The target is a response regulatory domain-containing protein from Alphaproteobacteria.

Target sequence: MDRLLSSSPPYALVVEGHVLVRMDAVAILEDAGFRVLDVVTGDEAMHLLDQHGREFALLFIAVGLSGQHDGFALARKAASEHPHIGILVASGHHTPAPGDLPDTACFIEKPFSAGVVHDHLRRILPDDRKPEALKSGSSPLRGL

Starting nanobody, numbered sequentially along the chain: EVQLVESGGGLVQAGGSLRLSCVASGIISENNKMAWYRQPPGNERDWVATIFPGITAYADSVKGRFTVSRDNAKNTLYLQMNSLEPEDTATYYCWDGANDIWGQGTLVTVSS

In silico complex, binder last:
């Protein structure tokens, strides 16, 4: 009987070097119901994934990729080693070409809205890895 | 605004233990990511440990020997260091990741 304990919010990891973009991504994901851990570097993100990868439901890489190599490398490694994690990549510089991102990662453009992010999360995450607000069965609003 | 002050460093023989403290002078959200770093003499600052609600993570060189913890009522972050080795000799820094604030550091010297 652990329903109360299993209702703990799922974890999301945000990797972004730019503080304002990082804070925006954190706010959007917290509003969706995640516990969000944000980091600036791919190296710290890798250590967190290595030690706690089973606890994360979502990896959000909202990077203006200096060299772009680190953000794409992080997405590929996470997809290979932690296939249960949903991966969103956000960029304002260009749309990824085939091969830039793992096939299982989803791309969104910067600037991104809460609605766009939440819609992608509903599609890519299974219900058991979603916070309650994103699960199927959330009532559509009427008359607002 | 928020200031971080580390203490508890000193000279210890290899195999010994120390407990470092990092006291915040202002209010720190319990949801802030906080971390310990260390700078060995003549080297760059290295990540040691991170604490976040429900999550702790450690560098490979300290895993199993060091334990990070926090007491939110006292605005204090701790690092329990056991089985110390000469390679652990460094100045240890506390970091508040939400505000990018560093403490002044506390020196740990481990003699063989």
């Amino acid at each position: 009987m652990d329903r109360l304990l299993s209702s703990s919010p799922p974890y999301a990891l945000v990797v972004e070097g730019h503080v304002l973009v990082r804070m925006d991504a954190v706010a959007i994901l917290e509003d969706a119901g995640f516990r969000v851990l944000d980091v600036v570097t791919g190296d710290e993100a890798m250590h967190l994934l290595d030690q706690h990868g089973r606890e994360f439901a979502l990896l959000f890489i909202a990077v203006g990729l200096s060299g772009q190599h680190d953000g794409f490398a992080l997405a590929r490694k996470a997809a290979s080693e932690h296939p249960h994690i949903g991966i969103l990549v956000a960029s304002g510089h260009h749309t990824p070409a085939p091969g830039d991102l793992p096939d299982t990662a989803c791309f969104i453009e910067k600037p991104f809205s809460a609605g766009v992010v939440h819609d992608h999360l509903r599609r890519i995450l299974p219900d058991d890895r979603k916070p309650e607000a994103l699960k199927s069965g959330s009532s559509p609003l009427r008359g607002l | 605004e928020v200031q971080l002050v580390e203490s508890g460093g000193g000279l210890v023989q290899a195999g010994g233990s120390l407990r470092l403290s990092c006291v915040a002078s202002g209010i720190i959200s319990e949801n802030n990511k906080m971390a310990w770093y260390r700078q060995p003499p003549g080297n760059e600052r290295d990540w040691v440990a991170t604490i976040f609600p429900g999550i702790t993570a450690y560098a490979d060189s300290v895993k199993g020997r060091f334990t990070v913890s926090r007491d939110n009522a006292k605005n204090t972050l701790y690092l329990q260091m056991n089985s110390l080795e000469p390679e652990d000799t460094a100045t240890y820094y506390c970091w508040d990741g939400a505000n990018d604030i560093w403490g002044q550091g506390t020196l740990v010297t481990v003699s063989s």

Every structure and effect described here is computed, and none has been confirmed by experiment.

## Tyr58Thr

The binder's Tyr58, in CDR2, hydrogen-bonds to the target's Gln51 through the backbone. When Tyr58Thr is introduced, predicted binding is weakened, and the starting sequence remains the working design. The variant has no reliable placement on the target. A backbone bond needs no particular side chain, so the known contact does not explain the loss.

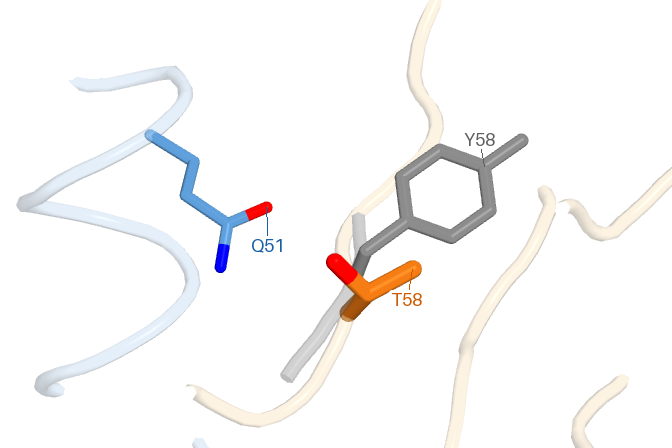
Tyr58Thr beside Gln51, with the old side chain in gray, the new one in orange and target residues in blue. Here and below, any dashes link polar atoms that lie close in one sampled model; only those that persist from model to model count as bonds in the text.

## Phe52Tyr

Phe52, also in CDR2, lies against the target's strand residues Val36 and Leu37. The Phe52Tyr variant is predicted to bind less well and is set aside. Its position on the target is uncertain, but the added hydroxyl may be hard to accommodate on this nonpolar patch.

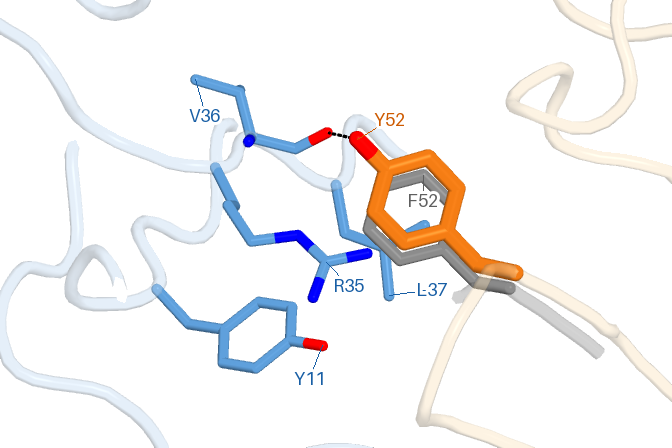
Phe52Tyr with the target's Tyr11, Arg35, Val36 and Leu37.

## Ile55Gln

The binder's Ile55, in CDR2, nestles among the target's Tyr11, Leu37, His52 and Phe56. The computed effect of Ile55Gln is unfavorable, and isoleucine stays. No dependable complex emerges. A flexible, polar amide is probably a poor substitute for a branched hydrocarbon among these largely hydrophobic neighbors.

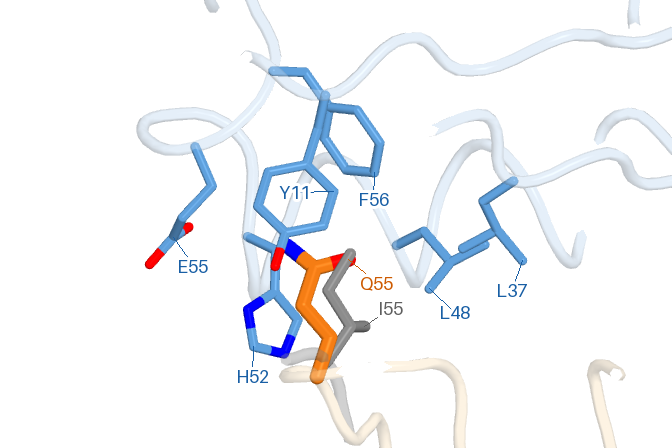
Ile55Gln, laid onto the working design's pose, with the target's Tyr11, Leu37, Leu48, His52, Glu55 and Phe56.

## Gly54Leu

Gly54 of CDR2 only grazes the target's Tyr11. Gly54Leu weakens predicted binding and is dropped. The variant cannot be placed with confidence. The loop may need the backbone freedom of glycine here, or lack room for a side chain.

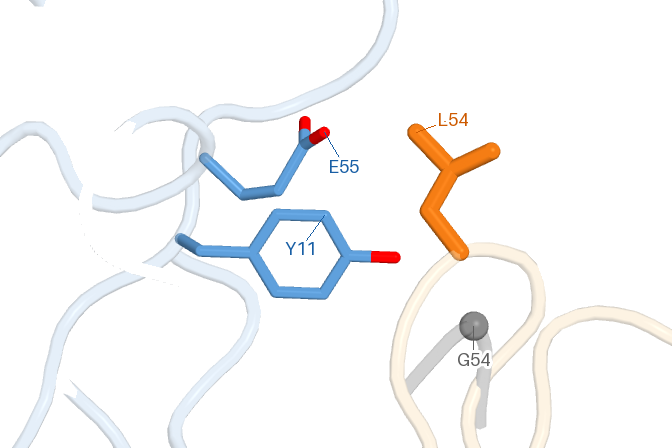
Gly54Leu near the target's Tyr11 and Glu55.

## Ala59Met

Ala59, at the end of CDR2, has no consistent contact with the target. With Ala59Met, predicted binding improves, and the change enters the working design. Methionine just brushes the target's His47, while the binder's Lys63 comes to rest against the target's Gln51. So light a touch hardly explains the gain, which may be indirect.

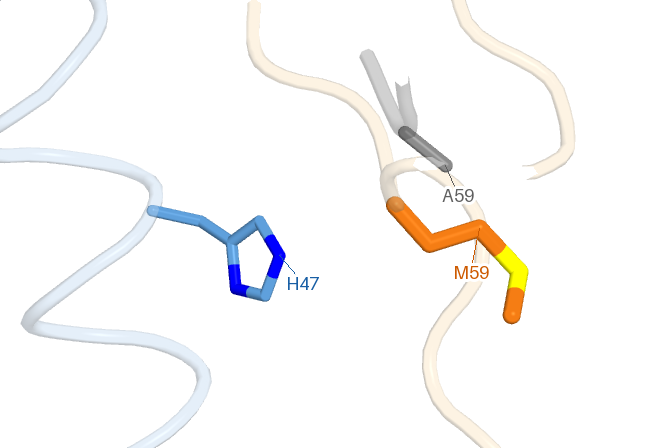
Ala59Met beside the target's His47.

## Lys33Asn

Lys33, in CDR1, touches the target's Leu37, hydrogen-bonds to the backbone of Asp38 and forms a salt bridge with Glu44. The Lys33Asn variant is expected to bind far better and becomes the working design.

Asparagine keeps the Leu37 contact and the backbone bond, and adds another hydrogen bond to Asp38. The salt bridge disappears, as do hydrogen bonds from the binder's Trp47 and Thr50 to the target's Glu44. A short amide matched to the strand edge apparently outweighs these losses, perhaps because it gives up less freedom on binding than a long lysine does.

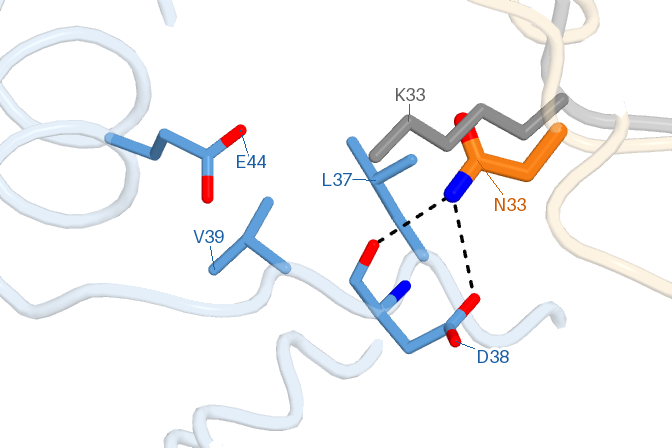
Lys33Asn with the target's Leu37, Asp38, Val39 and Glu44.

## Ala57Ser

The methyl group of Ala57, in CDR2, meets Leu48 on a target helix. Ala57Ser is strongly unfavorable for modelled binding, so alanine is retained. Serine still touches Leu48 and even gains a hydrogen bond to the target's Gln51. That bond probably fails to repay the cost of stripping water from a hydroxyl next to leucine.

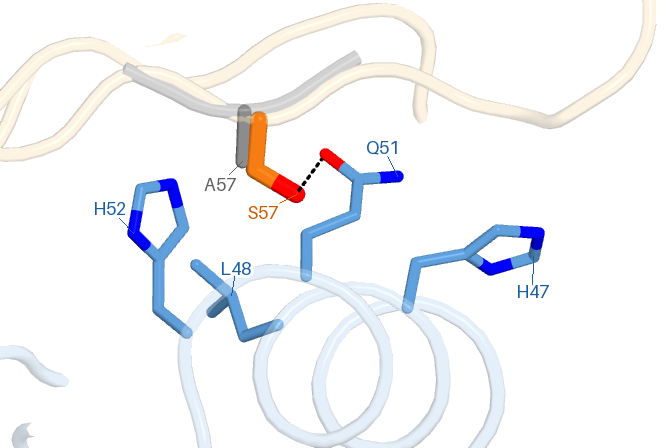
Ala57Ser with the target's His47, Leu48, Gln51 and His52.

## Phe52Ile

In the working design, the ring of Phe52 spans the target's Tyr11, Arg35, Val36 and Leu37. Phe52Ile greatly weakens predicted binding and is discarded. Isoleucine reaches only Leu37. Taken with the tyrosine variant, this suggests that the site needs a side chain that is both broad and fully nonpolar.

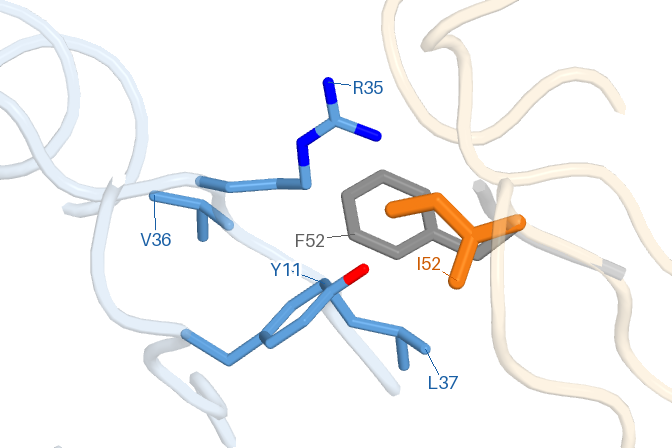
Phe52Ile with the target's Tyr11, Arg35, Val36 and Leu37.

## Asp100Glu

Asp100, in CDR3, rests on the target's Val19 and pairs with its Arg22. When Asp100Glu is introduced, predicted binding is essentially unchanged, and aspartate stays. Glutamate preserves both interactions but brings its charge near the target's Asp38. Either acid seems to serve, and any benefit of longer reach may be offset by repulsion.

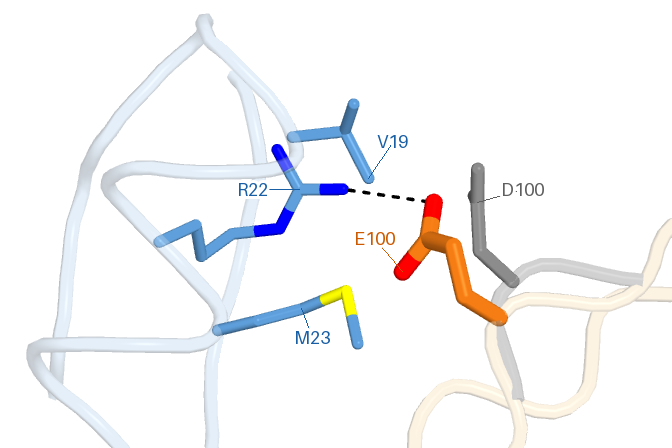
Asp100Glu with the target's Val19, Arg22 and Met23.

## Ile55Leu

Ile55Leu moves the branch point of the binder side chain that sits among the target's Tyr11, Leu37, His52 and Phe56. The variant is predicted to bind worse and is not kept. Leucine holds on to Tyr11 and His52 but loses Leu37 and Phe56. Since the two residues are isomers, shape evidently matters here as well as hydrophobicity.

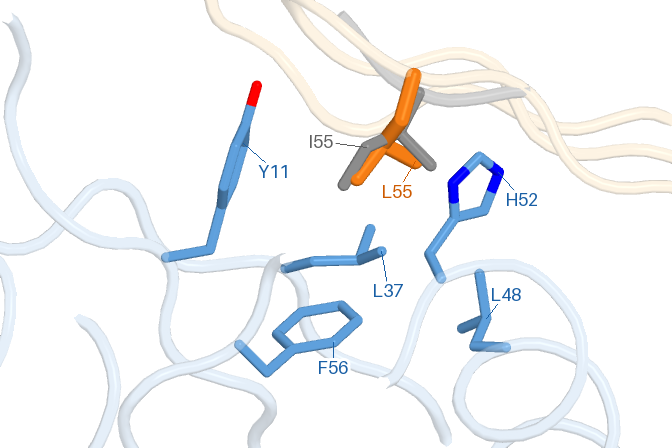
Ile55Leu with the target's Tyr11, Leu37, Leu48, His52 and Phe56.

## Ile55Tyr

Ile55Tyr puts an aromatic ring in place of the isoleucine that touches the target's Tyr11, Leu37, His52 and Phe56. Its computed effect is highly unfavorable, and the working design stands. Of those partners tyrosine keeps only His52, and it touches and hydrogen-bonds to the target's Glu55. The binder's Phe52 also trades the target's Arg35 and Val36 for His52. The ring seems too large for the hollow and disturbs the neighboring packing.

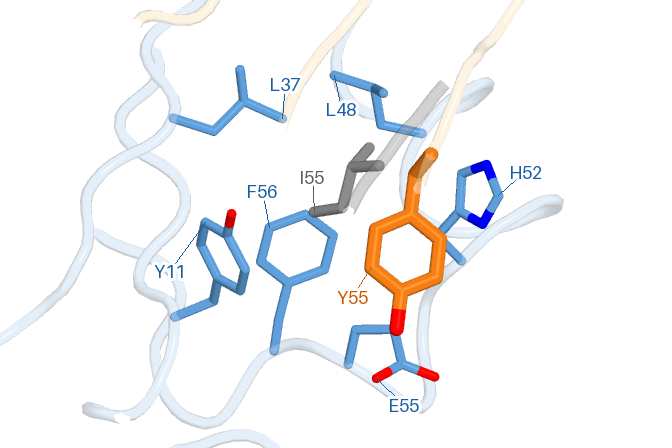
Ile55Tyr with the target's Tyr11, Leu37, Leu48, His52, Glu55 and Phe56.

## Thr56Arg

Thr56, in CDR2, makes a backbone hydrogen bond with the target's His52. Thr56Arg has no appreciable effect on predicted binding, and threonine remains. Arginine keeps that bond and finds no new partner, which suggests that the main chain does the work here.

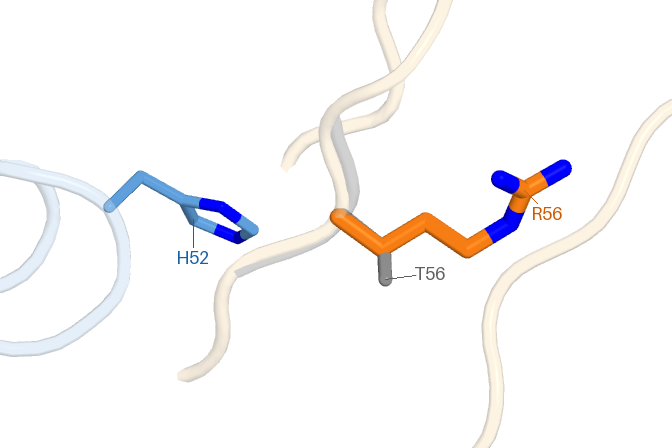
Thr56Arg beside the target's His52.

## Pro53Lys

Pro53, in CDR2, is linked to the target's Tyr11 by a backbone hydrogen bond. On introducing Pro53Lys, modelled binding falls sharply, so proline is kept. Lysine lies against the target's Tyr11 and Arg35, but the hydrogen bond is gone and the binder's Ile55 loses the target's Leu37. Proline probably holds the loop in shape, and a positive charge beside Arg35 may add to the penalty.

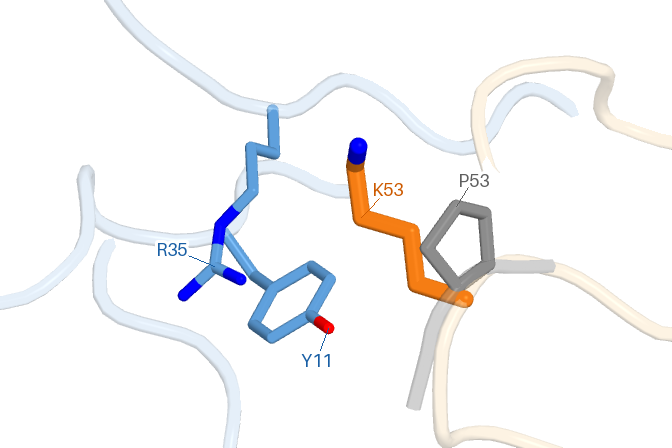
Pro53Lys with the target's Tyr11 and Arg35.

## Gly97Arg

Gly97, in CDR3, makes only glancing contact with the target's Asp38. The Gly97Arg variant is expected to bind better and is carried forward. Arginine forms a salt bridge with the target's Glu44, the binder's Trp47 and Thr50 regain their hydrogen bonds to that acid, and its Trp95 settles against the target's Val40. CDR3 thus appears to supply the positive partner that Glu44 lost with Lys33Asn, while the binder keeps its asparagine.

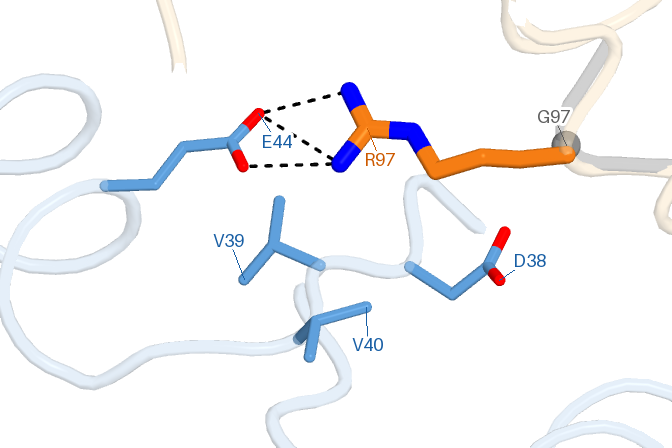
Gly97Arg with the target's Asp38, Val39, Val40 and Glu44.

## Asn33Pro

The binder's Asn33 touches the target's Leu37 and hydrogen-bonds to Asp38, including its backbone. Asn33Pro is markedly unfavorable for predicted binding and is not adopted. Proline retains only the Leu37 contact, although the binder's Arg97 now leans on Asp38. Proline cannot donate a hydrogen bond, so the result supports the idea that asparagine's value lies in its bonds to Asp38.

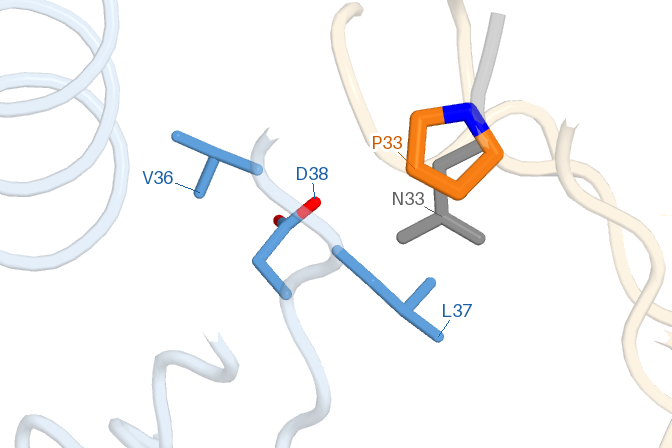
Asn33Pro with the target's Val36, Leu37 and Asp38.

## Gly54Thr

Gly54Thr adds a small polar side chain where the binder's glycine skims the target's Tyr11. It weakens computed binding, and glycine stays. Threonine hydrogen-bonds to Tyr11, but the binder's Pro53 loses its backbone bond to the same residue. As with leucine, a side chain here seems to unsettle the loop.

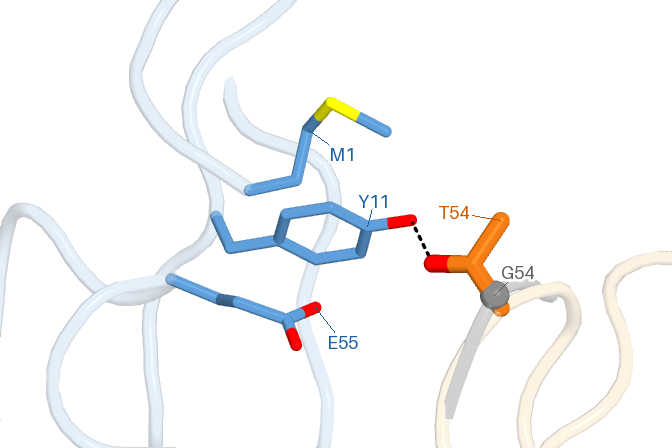
Gly54Thr with the target's Met1, Tyr11 and Glu55.

## Ile55Pro

Ile55Pro substitutes a rigid ring for the binder side chain lodged among the target's Tyr11, Leu37, His52 and Phe56. Predicted binding is greatly weakened, and isoleucine is retained. Proline touches only Leu37 and His52. The binder's Phe52 exchanges the target's Tyr11 and Arg35 for Leu48, and its Asn33 loses the target's Leu37. Proline likely both underfills the hollow and reshapes the loop.

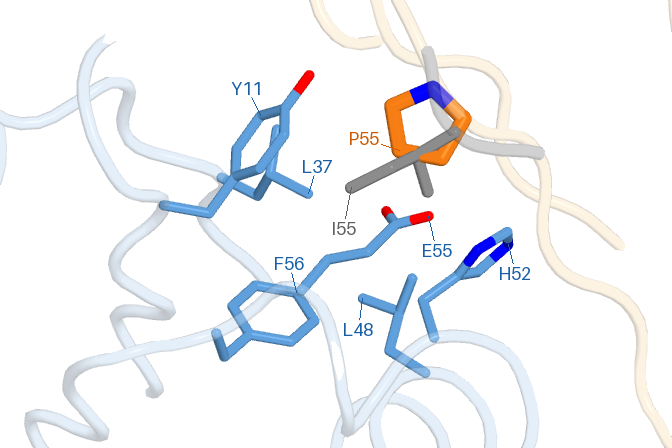
Ile55Pro with the target's Tyr11, Leu37, Leu48, His52, Glu55 and Phe56.

## The resulting design

The best design combines Ala59Met, Lys33Asn and Gly97Arg. It is predicted to bind far better than the starting nanobody, with a confidently modelled interface.

Final sequence: EVQLVESGGGLVQAGGSLRLSCVASGIISENNNMAWYRQPPGNERDWVATIFPGITAYMDSVKGRFTVSRDNAKNTLYLQMNSLEPEDTATYYCWDRANDIWGQGTLVTVSS

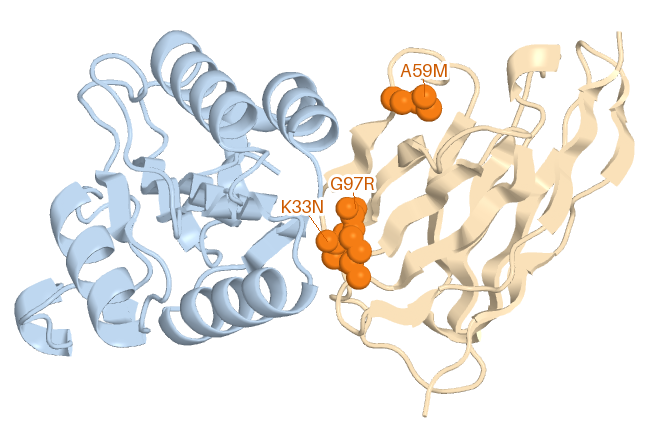
The final complex, with the target in pale blue, the binder in pale orange and the side chains that differ from the start as orange spheres.

## What the target wants

The predictions favor a closely fitted, largely nonpolar CDR2. Phenylalanine at binder position 52 covers the target's Tyr11 and Arg35 to Leu37, isoleucine at 55 fills the space between the target's Tyr11, Leu37, His52 and Phe56, and alanine at 57 meets its Leu48. Pro53 and Gly54 appear to shape this loop, which makes backbone hydrogen bonds to the target's Tyr11, His52 and Gln51. Tyrosine is preferred to threonine at 58 and methionine to alanine at 59, for unclear reasons.

The target's acids call for polar partners: asparagine at binder position 33 for Asp38, and arginine at 97, supported by Trp47 and Thr50, for Glu44. Nearby, the binder's Trp95 covers the target's Val40, and its Trp47 and Asp60 engage the target's His47. Binder positions 56 and 100 tolerate the substitutions tried.

The predictions argue against hydroxyls at binder positions 52 and 57, a smaller side chain at 52, a different shape at 55, lysine at 53, side chains at 54 and proline at 33. They also warn against prizing a new hydrogen bond for its own sake, since Ser57, Tyr55 and Thr54 each make one and still lower the expected binding.